# Designing a Minibinder Against a Response Regulator Domain

An exposed tryptophan gives this target site its character. It lies beside a phenylalanine and a leucine, and a cluster of lysines sits nearby, so a binder meets greasy aromatic surface and positive charge side by side. The target is a response regulatory domain-containing protein from an unclassified candidate division Zixibacteria bacterium. Domains of this family typically receive a phosphate group as part of a signalling relay. All structures and outcomes described here come from computation, not from experiments.

Target sequence: MDSILIVDDEEYILELYQKELRDEGYEVKLARNNAEALKMAEKENINLVVLDIKLSGEEDGLQTLTELKKQNKDLPVILNSGYSTYKNNFQTWLADAYLVKSSNLSELKNKIHSLLSR

The tryptophan is Trp93, with Phe90, Gln91 and Leu94 around it. A neighbouring helix supplies Gln63, Thr66, Glu67, Lys69 and Lys70, and loops add Lys73 and Asn89. The binder is a 93-residue minibinder.

Starting design: SYVDRYDFDPRLRRRVERFLAYLERQVERALREIGGDEEVLEDAIDELYDAEEDFLRGLEGVDPDDFKDVLIVLSDFVLDAERILRRAYRANQ

Predicted complex (target, then binder):
């Protein structure tokens, strides 16, 4: 069973994504900030991360992405953003996919399946 | 430039020089906007030199064909530079 880490500071997103991805047969872990995400990725068996690019406070999804890749360059990371404009930032190129947040989770589910099947 | 002091793959040299020139322009613009206390600015400049040294050492041994390794080192440096400048801005407010 593949384990997916969802990183987002919005509880509604965490709850929605957890339900939808569990229904697809994944184990789902939740983190609300950079420190939680990095600890889980280091200590637990995480197979893929879905990461909100814009986290509140002093934490930043780009910083989290960079640190995850420093820990494990091969860990698939999907950036999940409310904005398309971050695609031009070279730091986002560390990610394995970039998705714009949508009420339609089909693209996210398809990308998760694709990255985990590599 | 100071790039010659470090032993990294020469295929990276032009890219590193361009990146540093770009970053230096952004840093100079930011420091002009911060203005103010000379001690705060001097501390920020010293930290930026330290971050640049760490960046150049991070590139030693990196295979330029491994884009992920190159991007990690570049991203780490940009994050450090932004943090240093943000701290200086807050200290001058």
């Amino acid at each position: 069973m593949d384990s997916i880490l969802i990183v987002d500071d919005e509880e509604y997103i965490l709850e929605l994504y957890q339900k939808e991805l569990r229904d697809e047969g994944y184990e789902v872990k939740l983190a609300r900030n950079n420190a939680e995400a990095l600890k889980m990725a280091e200590k637990e068996n995480i197979n893929l991360v879905v990461l909100d690019i814009k986290l509140s406070g002093e934490e930043d999804g780009l910083q989290t992405l960079t640190e995850l890749k420093k820990q494990n360059k091969d860990l698939p990371v999907i950036l999940n953003s409310g904005y398309s404009t971050y695609k031009n930032n070279f730091q986002t190129w560390l990610a394995d996919a970039y998705l714009v947040k949508s009420s339609n989770l089909s693209e996210l589910k398809n990308k998760i399946h694709s990255l985990l099947s590599r | 430039s100071y790039v010659d002091r470090y032993d990294f793959d020469p295929r990276l040299r032009r890219r590193v020089e361009r990146f540093l020139a770009y970053l230096e322009r952004q840093v100079e613009r930011a420091l002009r906007e911060i203005g103010g206390d000379e001690e705060v600015l001097e501390d920020a400049i010293d930290e930026l030199y330290d971050a640049e040294e760490d960046f150049l050492r991070g590139l030693e041994g990196v295979d330029p064909d491994d884009f992920k390794d190159v991007l990690i080192v570049l991203s780490d440096f940009v994050l450090d530079a932004e943090r240093i400048l943000r701290r200086a801005y807050r200290a001058n407010q």

In the starting model, the binder's helix 3 does most of the work. Its Leu71 packs against the target's Phe90, Trp93 and Leu94, while its Asp66, Asp69 and Asp76 pair with target lysines. Each variant below is compared with the working design, the best design so far.

1. The first mutation is Leu79 to Val, on helix 3. Leu79 packs against the target's Gln63 and Thr66. The variant scores about level with the starting design, which remains the working design. The model does not settle on a reliable placement for Val79, so its contacts cannot be read. Valine is smaller but still greasy, which may be why little changes.

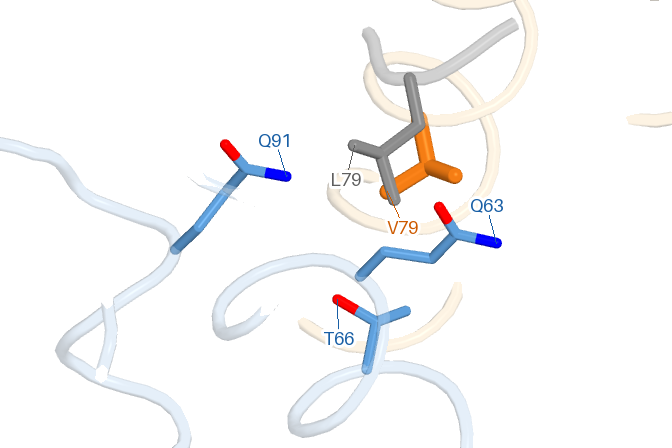
Leu79 to Val near the target's Gln63, Thr66 and Gln91, with the old side chain in gray, the new one in orange and target residues in blue. In every panel, a dashed line is a polar contact in that particular model; the text counts only contacts that most of the models share.

2. Three helix 3 mutations now come together: Asp66 to Glu, Leu71 to Gln and Leu79 to Val. Asp66 forms a salt bridge with the target's Lys73, Leu71 covers Phe90, Trp93 and Leu94, and Leu79 packs on Gln63 and Thr66. The triple variant is predicted to bind better and becomes the working design. The binder shifts in its modelled pose. Glu66 has no lasting contact, Gln71 only grazes Trp93 and Leu94, and Val79 keeps Gln63. Elsewhere, the binder's Arg5 side chain hydrogen-bonds to the backbone of Lys70, Arg57 packs on Trp93 and Asp65 pairs with Lys73, while Leu74 and Val78 lose Phe90 and Ser75 loses its packing on Thr66. The shift may matter more than any one side chain, and the gain cannot be assigned to a single mutation.

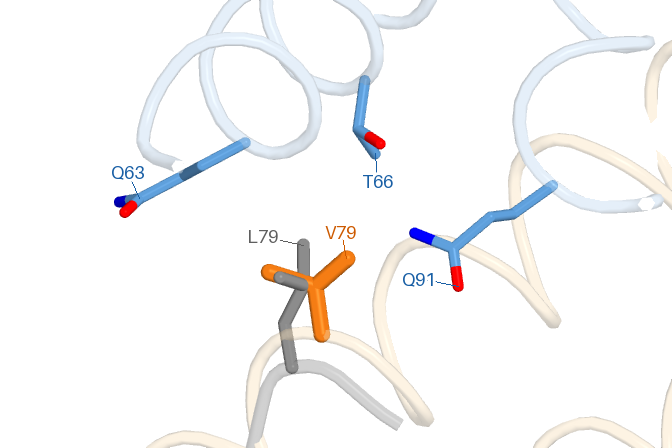
Leu79 to Val, one of the three mutations, near the target's Gln63, Thr66 and Gln91.

3. Next is Ile72 to Leu, on helix 3. In the working design, Ile72 lies against the target's Lys69, Lys70, Lys73 and Leu94. The modelled interface deteriorates sharply, and the mutation is dropped. No trustworthy pose emerges for Leu72. Leucine is as greasy as isoleucine and has the same number of atoms, so the difference probably lies in its shape, with the branch one carbon further out.

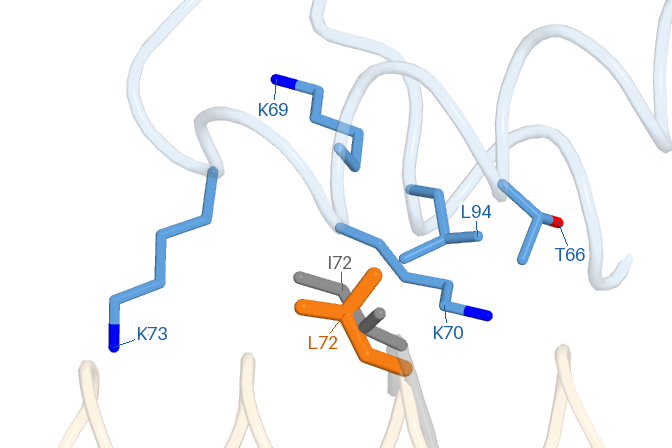
Ile72 to Leu beside the target's Thr66, Lys69, Lys70, Lys73 and Leu94.

4. Ser75 to Gly removes a small polar side chain from helix 3, one that hydrogen-bonds to the target's Thr66. This variant is a much poorer predicted binder, so Ser75 stays. Its placement is too uncertain to list new contacts. Glycine has no side chain to offer Thr66, and it also tends to loosen helices; either effect could contribute.

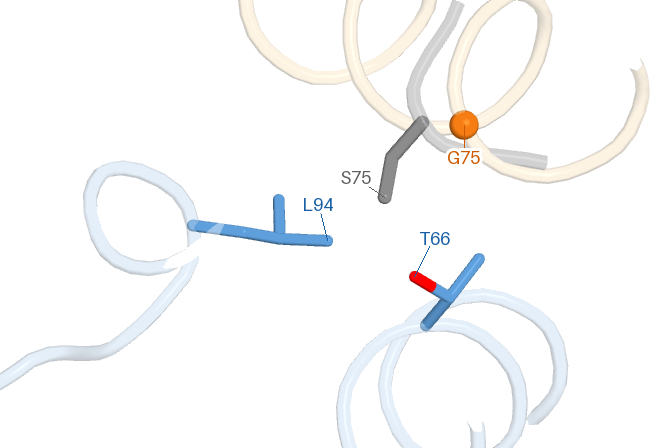
Ser75 to Gly near the target's Thr66 and Leu94.

5. Position 72 is mutated again, this time Ile72 to Val. The isoleucine still packs on the target's Lys69, Lys70, Lys73 and Leu94. By the score, the valine variant is far inferior, and the working design is unchanged. Its pose is not dependable either. Valine keeps the branch next to the backbone but is one carbon shorter, so lost reach is a plausible cause.

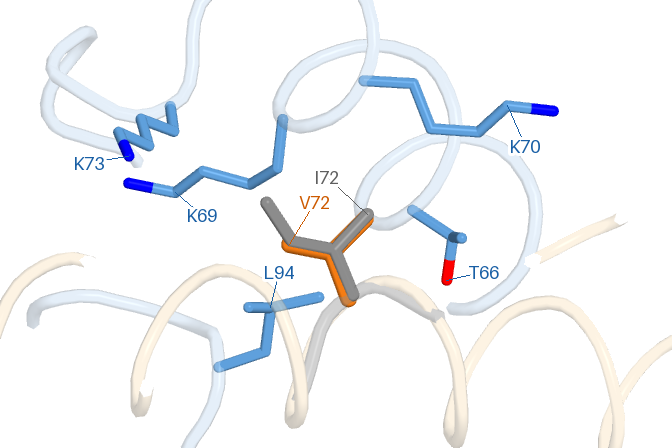
Ile72 to Val, laid onto the earlier design's pose, with the target's Thr66, Lys69, Lys70, Lys73 and Leu94.

6. Tyr6 to Gln is a mutation in a binder loop, at the edge of the interface. Tyr6 makes only a glancing contact with the target's Lys70. Even so, the predicted loss is large, and Tyr6 is kept. The model gives no firm position for Gln6. So slight a contact does not explain so large a drop, and the cause stays open.

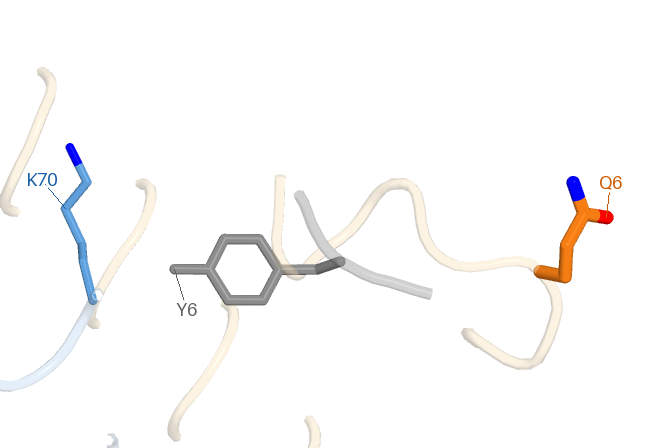
Tyr6 to Gln, laid onto the earlier design's pose, with the target's Lys70.

7. Val78 to Gln places a longer, polar side chain on helix 3. In the working design, Val78 has no lasting contact with the target. The modelled interface improves greatly, and Gln78 is carried forward. It packs on the target's Phe90 and Gln91. On helix 2, the binder's Asp46 gains a salt bridge with Lys87 and Tyr49 now packs on Asn89 and Phe90, while Ile72 gives up Lys73. Glutamine's extra length, with an amide at its end, probably suits a spot that is part aromatic and part polar.

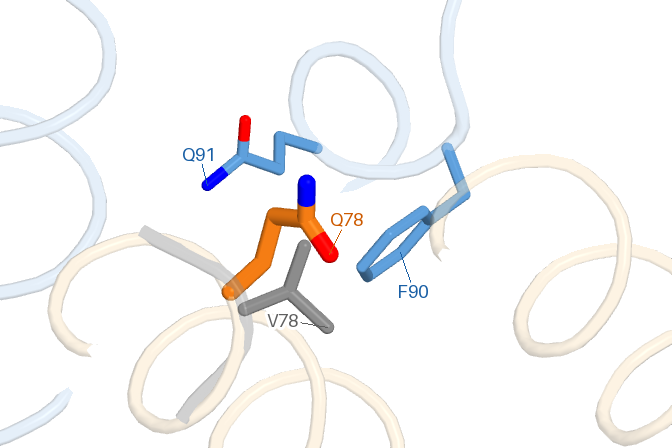
Val78 to Gln near the target's Phe90 and Gln91.

8. Tyr49 to Leu changes helix 2. Tyr49 packs on the target's Asn89, Phe90 and Gln91 and hydrogen-bonds to Gln91. The leucine variant is a better predicted binder and becomes the working design. Leu49 touches only Phe90, and two salt bridges disappear: the binder's Asp46 with Lys87 and its Arg90 with Glu58. Contacts alone would suggest a loss. Perhaps a smaller, purely greasy side chain is simply a better match for Phe90 here.

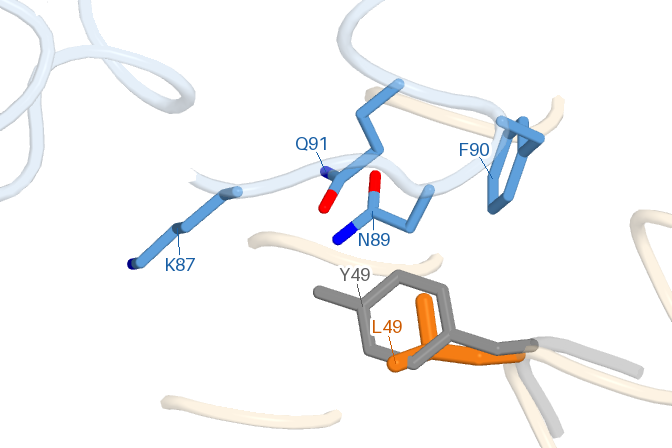
Tyr49 to Leu near the target's Lys87, Asn89, Phe90 and Gln91.

9. Gln78 to Val restores the original residue on helix 3, now with Leu49 in place. Gln78 packs on the target's Phe90 and Gln91. The variant is predicted to bind far worse, and Gln78 stays. Val78 still packs on Gln91 but no longer on Phe90. The shorter side chain probably cannot cover both.

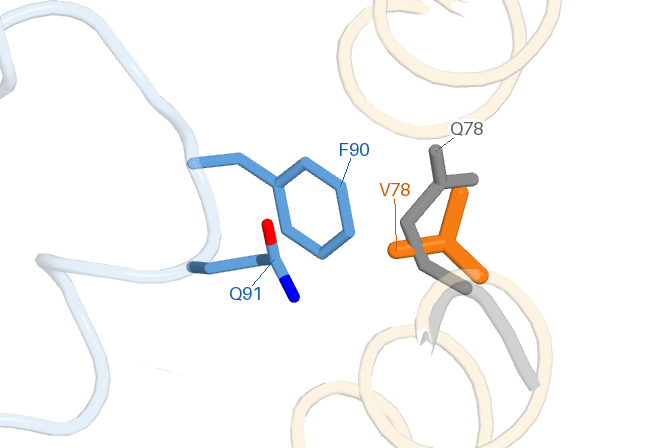
Gln78 to Val near the target's Phe90 and Gln91.

10. Asp65 to Glu lengthens an acidic side chain on helix 3 that forms a salt bridge with the target's Lys73. The outcome is essentially even, and the working design keeps Asp65. Glu65 holds the salt bridge but also comes near the target's Asp74, which carries the same charge. Elsewhere, the binder's Arg5 and Lys68 no longer crowd Lys70 and Lys69. Retaining the negative charge is the likeliest reason that so little changes.

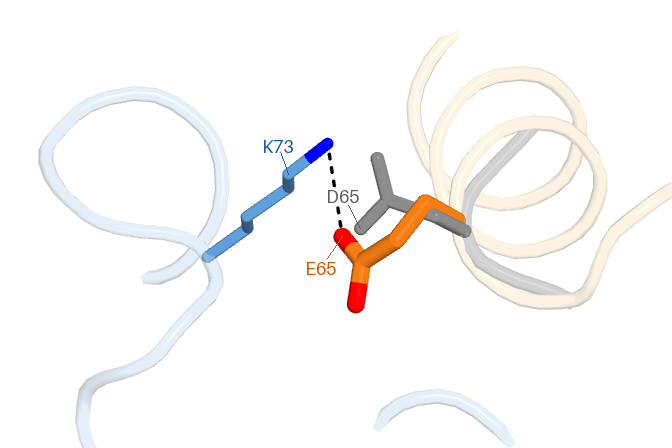
Asp65 to Glu near the target's Lys73.

11. Ile84 to Ala trims a greasy side chain on helix 3 that has no lasting contact with the target. The score hardly moves, and Ile84 remains. Ala84 makes no lasting contact either, so a neutral result is what one would expect from a position outside the interface.

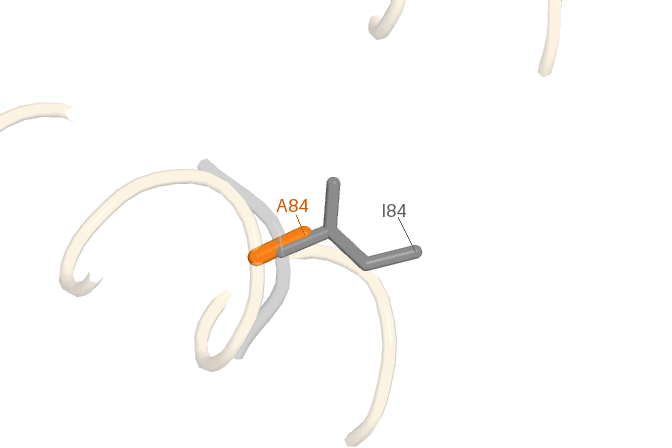
Ile84 to Ala, with no target residue close enough to be drawn.

12. Ile72 to Trp tries a large aromatic residue on helix 3, where Ile72 packs on the target's Lys69, Lys70 and Leu94. The variant is a far poorer predicted binder and is set aside. Trp72 has no reliable modelled position. Its bulk is probably too much for the space that isoleucine occupies.

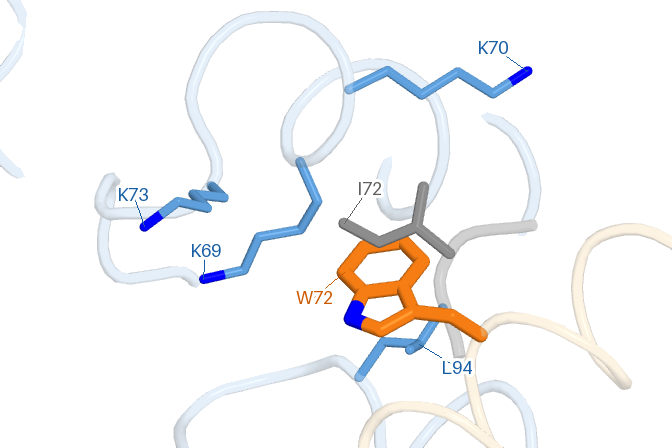
Ile72 to Trp near the target's Lys69, Lys70, Lys73 and Leu94.

13. Arg5 to Met replaces a positive loop residue that sits close to the target's Lys70, a pairing of like charges. The two designs come out nearly equal, and Arg5 stays. Met5 has no lasting contact. Mild repulsion is removed, but nothing attractive replaces it, which may be why there is no clear gain.

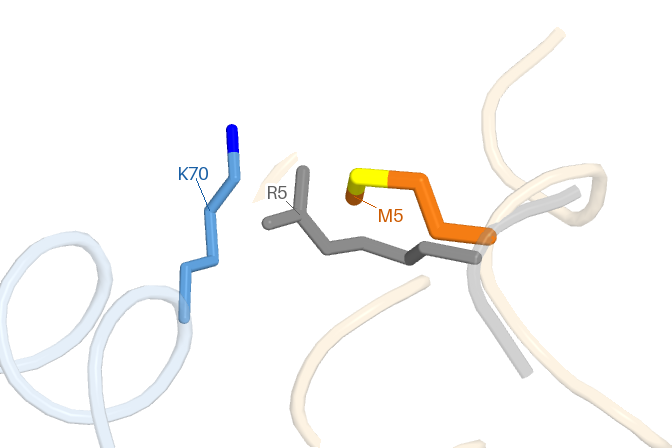
Arg5 to Met near the target's Lys70.

14. Gln78 to Asn keeps the amide on helix 3 but shortens its arm by one carbon. Gln78 packs on the target's Phe90 and Gln91. The modelled interface is much worse, and the mutation is not kept. Asn78 just brushes Gln91. On helix 2, Glu52 and Leu56 lose Phe90 and Glu53 loses Trp93, though Ser75 gains Leu94. Since the amide is unchanged, side-chain length looks like the key difference.

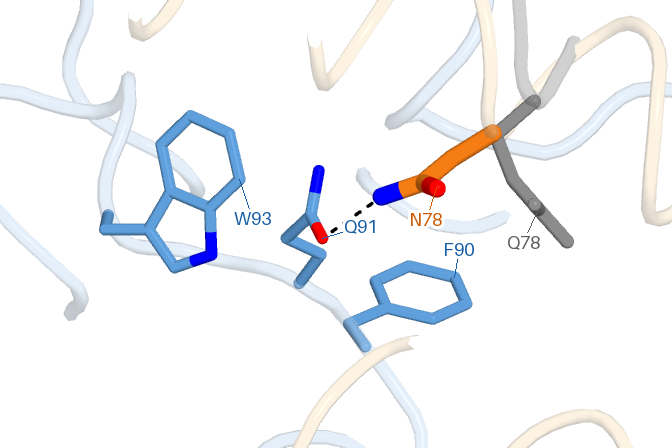
Gln78 to Asn near the target's Phe90, Gln91 and Trp93.

15. Leu49 to Phe brings an aromatic ring back to helix 2, where Leu49 packs on the target's Phe90. This variant is inferior by the score, and Leu49 is retained. Phe49 actually touches more of the target: Asn89, Phe90 and Gln91. The contacts therefore do not explain the loss, though the larger ring may fit less comfortably.

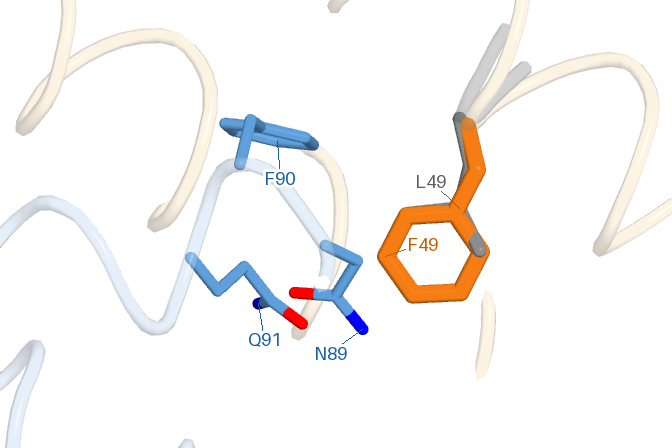
Leu49 to Phe near the target's Asn89, Phe90 and Gln91.

16. Val79 to Ala shrinks the helix 3 side chain that packs on the target's Gln63. There is a predicted loss, and Val79 stays. Ala79 scarcely reaches Gln63, and Ser75 loses its hydrogen bonds to Thr66 and Gln91. Lys68 also moves out of range of the like-charged Lys69. Alanine is probably too small to fill this spot.

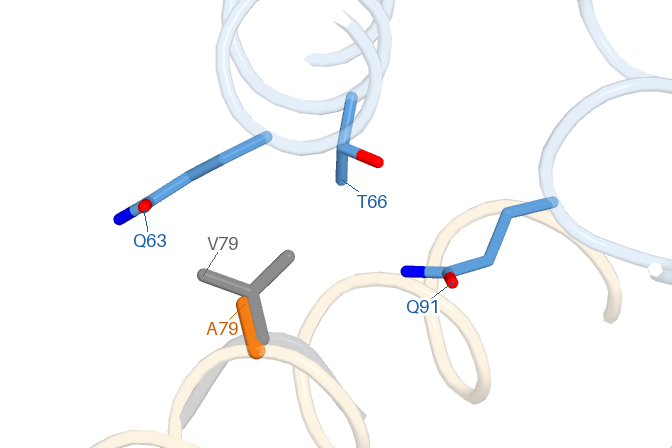
Val79 to Ala near the target's Gln63, Thr66 and Gln91.

The best design overall is therefore the one from variant 8. It differs from the start by Tyr49 to Leu, Asp66 to Glu, Leu71 to Gln, Val78 to Gln and Leu79 to Val, and it is predicted to bind far better than the starting design.

Final design: SYVDRYDFDPRLRRRVERFLAYLERQVERALREIGGDEEVLEDAIDELLDAEEDFLRGLEGVDPDEFKDVQIVLSDFQVDAERILRRAYRANQ

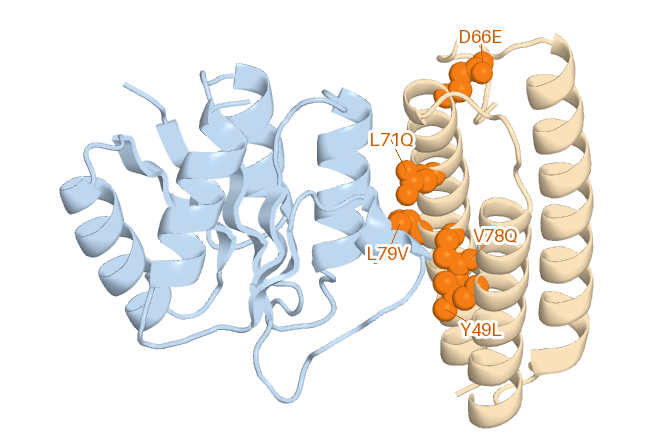
The whole final complex, with the target in pale blue, the binder in pale orange and the side chains that differ from the start as orange spheres.

## What this target wants from a binder

The predictions favor a binder that lays helix 3 across the site and supports it with helix 2. Position 78 gives the clearest lesson: it wants glutamine, long enough to cover the target's Phe90 and Gln91, since valine and asparagine both fall far behind. Position 72, against Lys69, Lys70 and Leu94, wants isoleucine; leucine, valine and tryptophan all score far worse. Position 75 needs at least a small polar side chain such as serine, near Thr66 and Gln91, and glycine should be avoided.

Facing Phe90, position 49 favors leucine over tyrosine or phenylalanine, even though the aromatic residues make more contacts. Position 79 wants a modest greasy residue beside Gln63: valine beats alanine, while leucine and valine were about equal in the starting design. An acidic residue at 65 suits Lys73, whether aspartate or glutamate. Asp69 and Asp76 also pair with target lysines in the final model, but neither was tested.

Some doubts remain. Glu66 and Gln71 arrived together with Val79, so their separate value is unknown. Tyr6 is best left alone, though its contacts do not say why. Positions 5 and 84 tolerate the changes tried, so they offer little to gain from those swaps. Above all, the predictions warn against judging a mutation by its number of contacts: length and fit appear to matter more.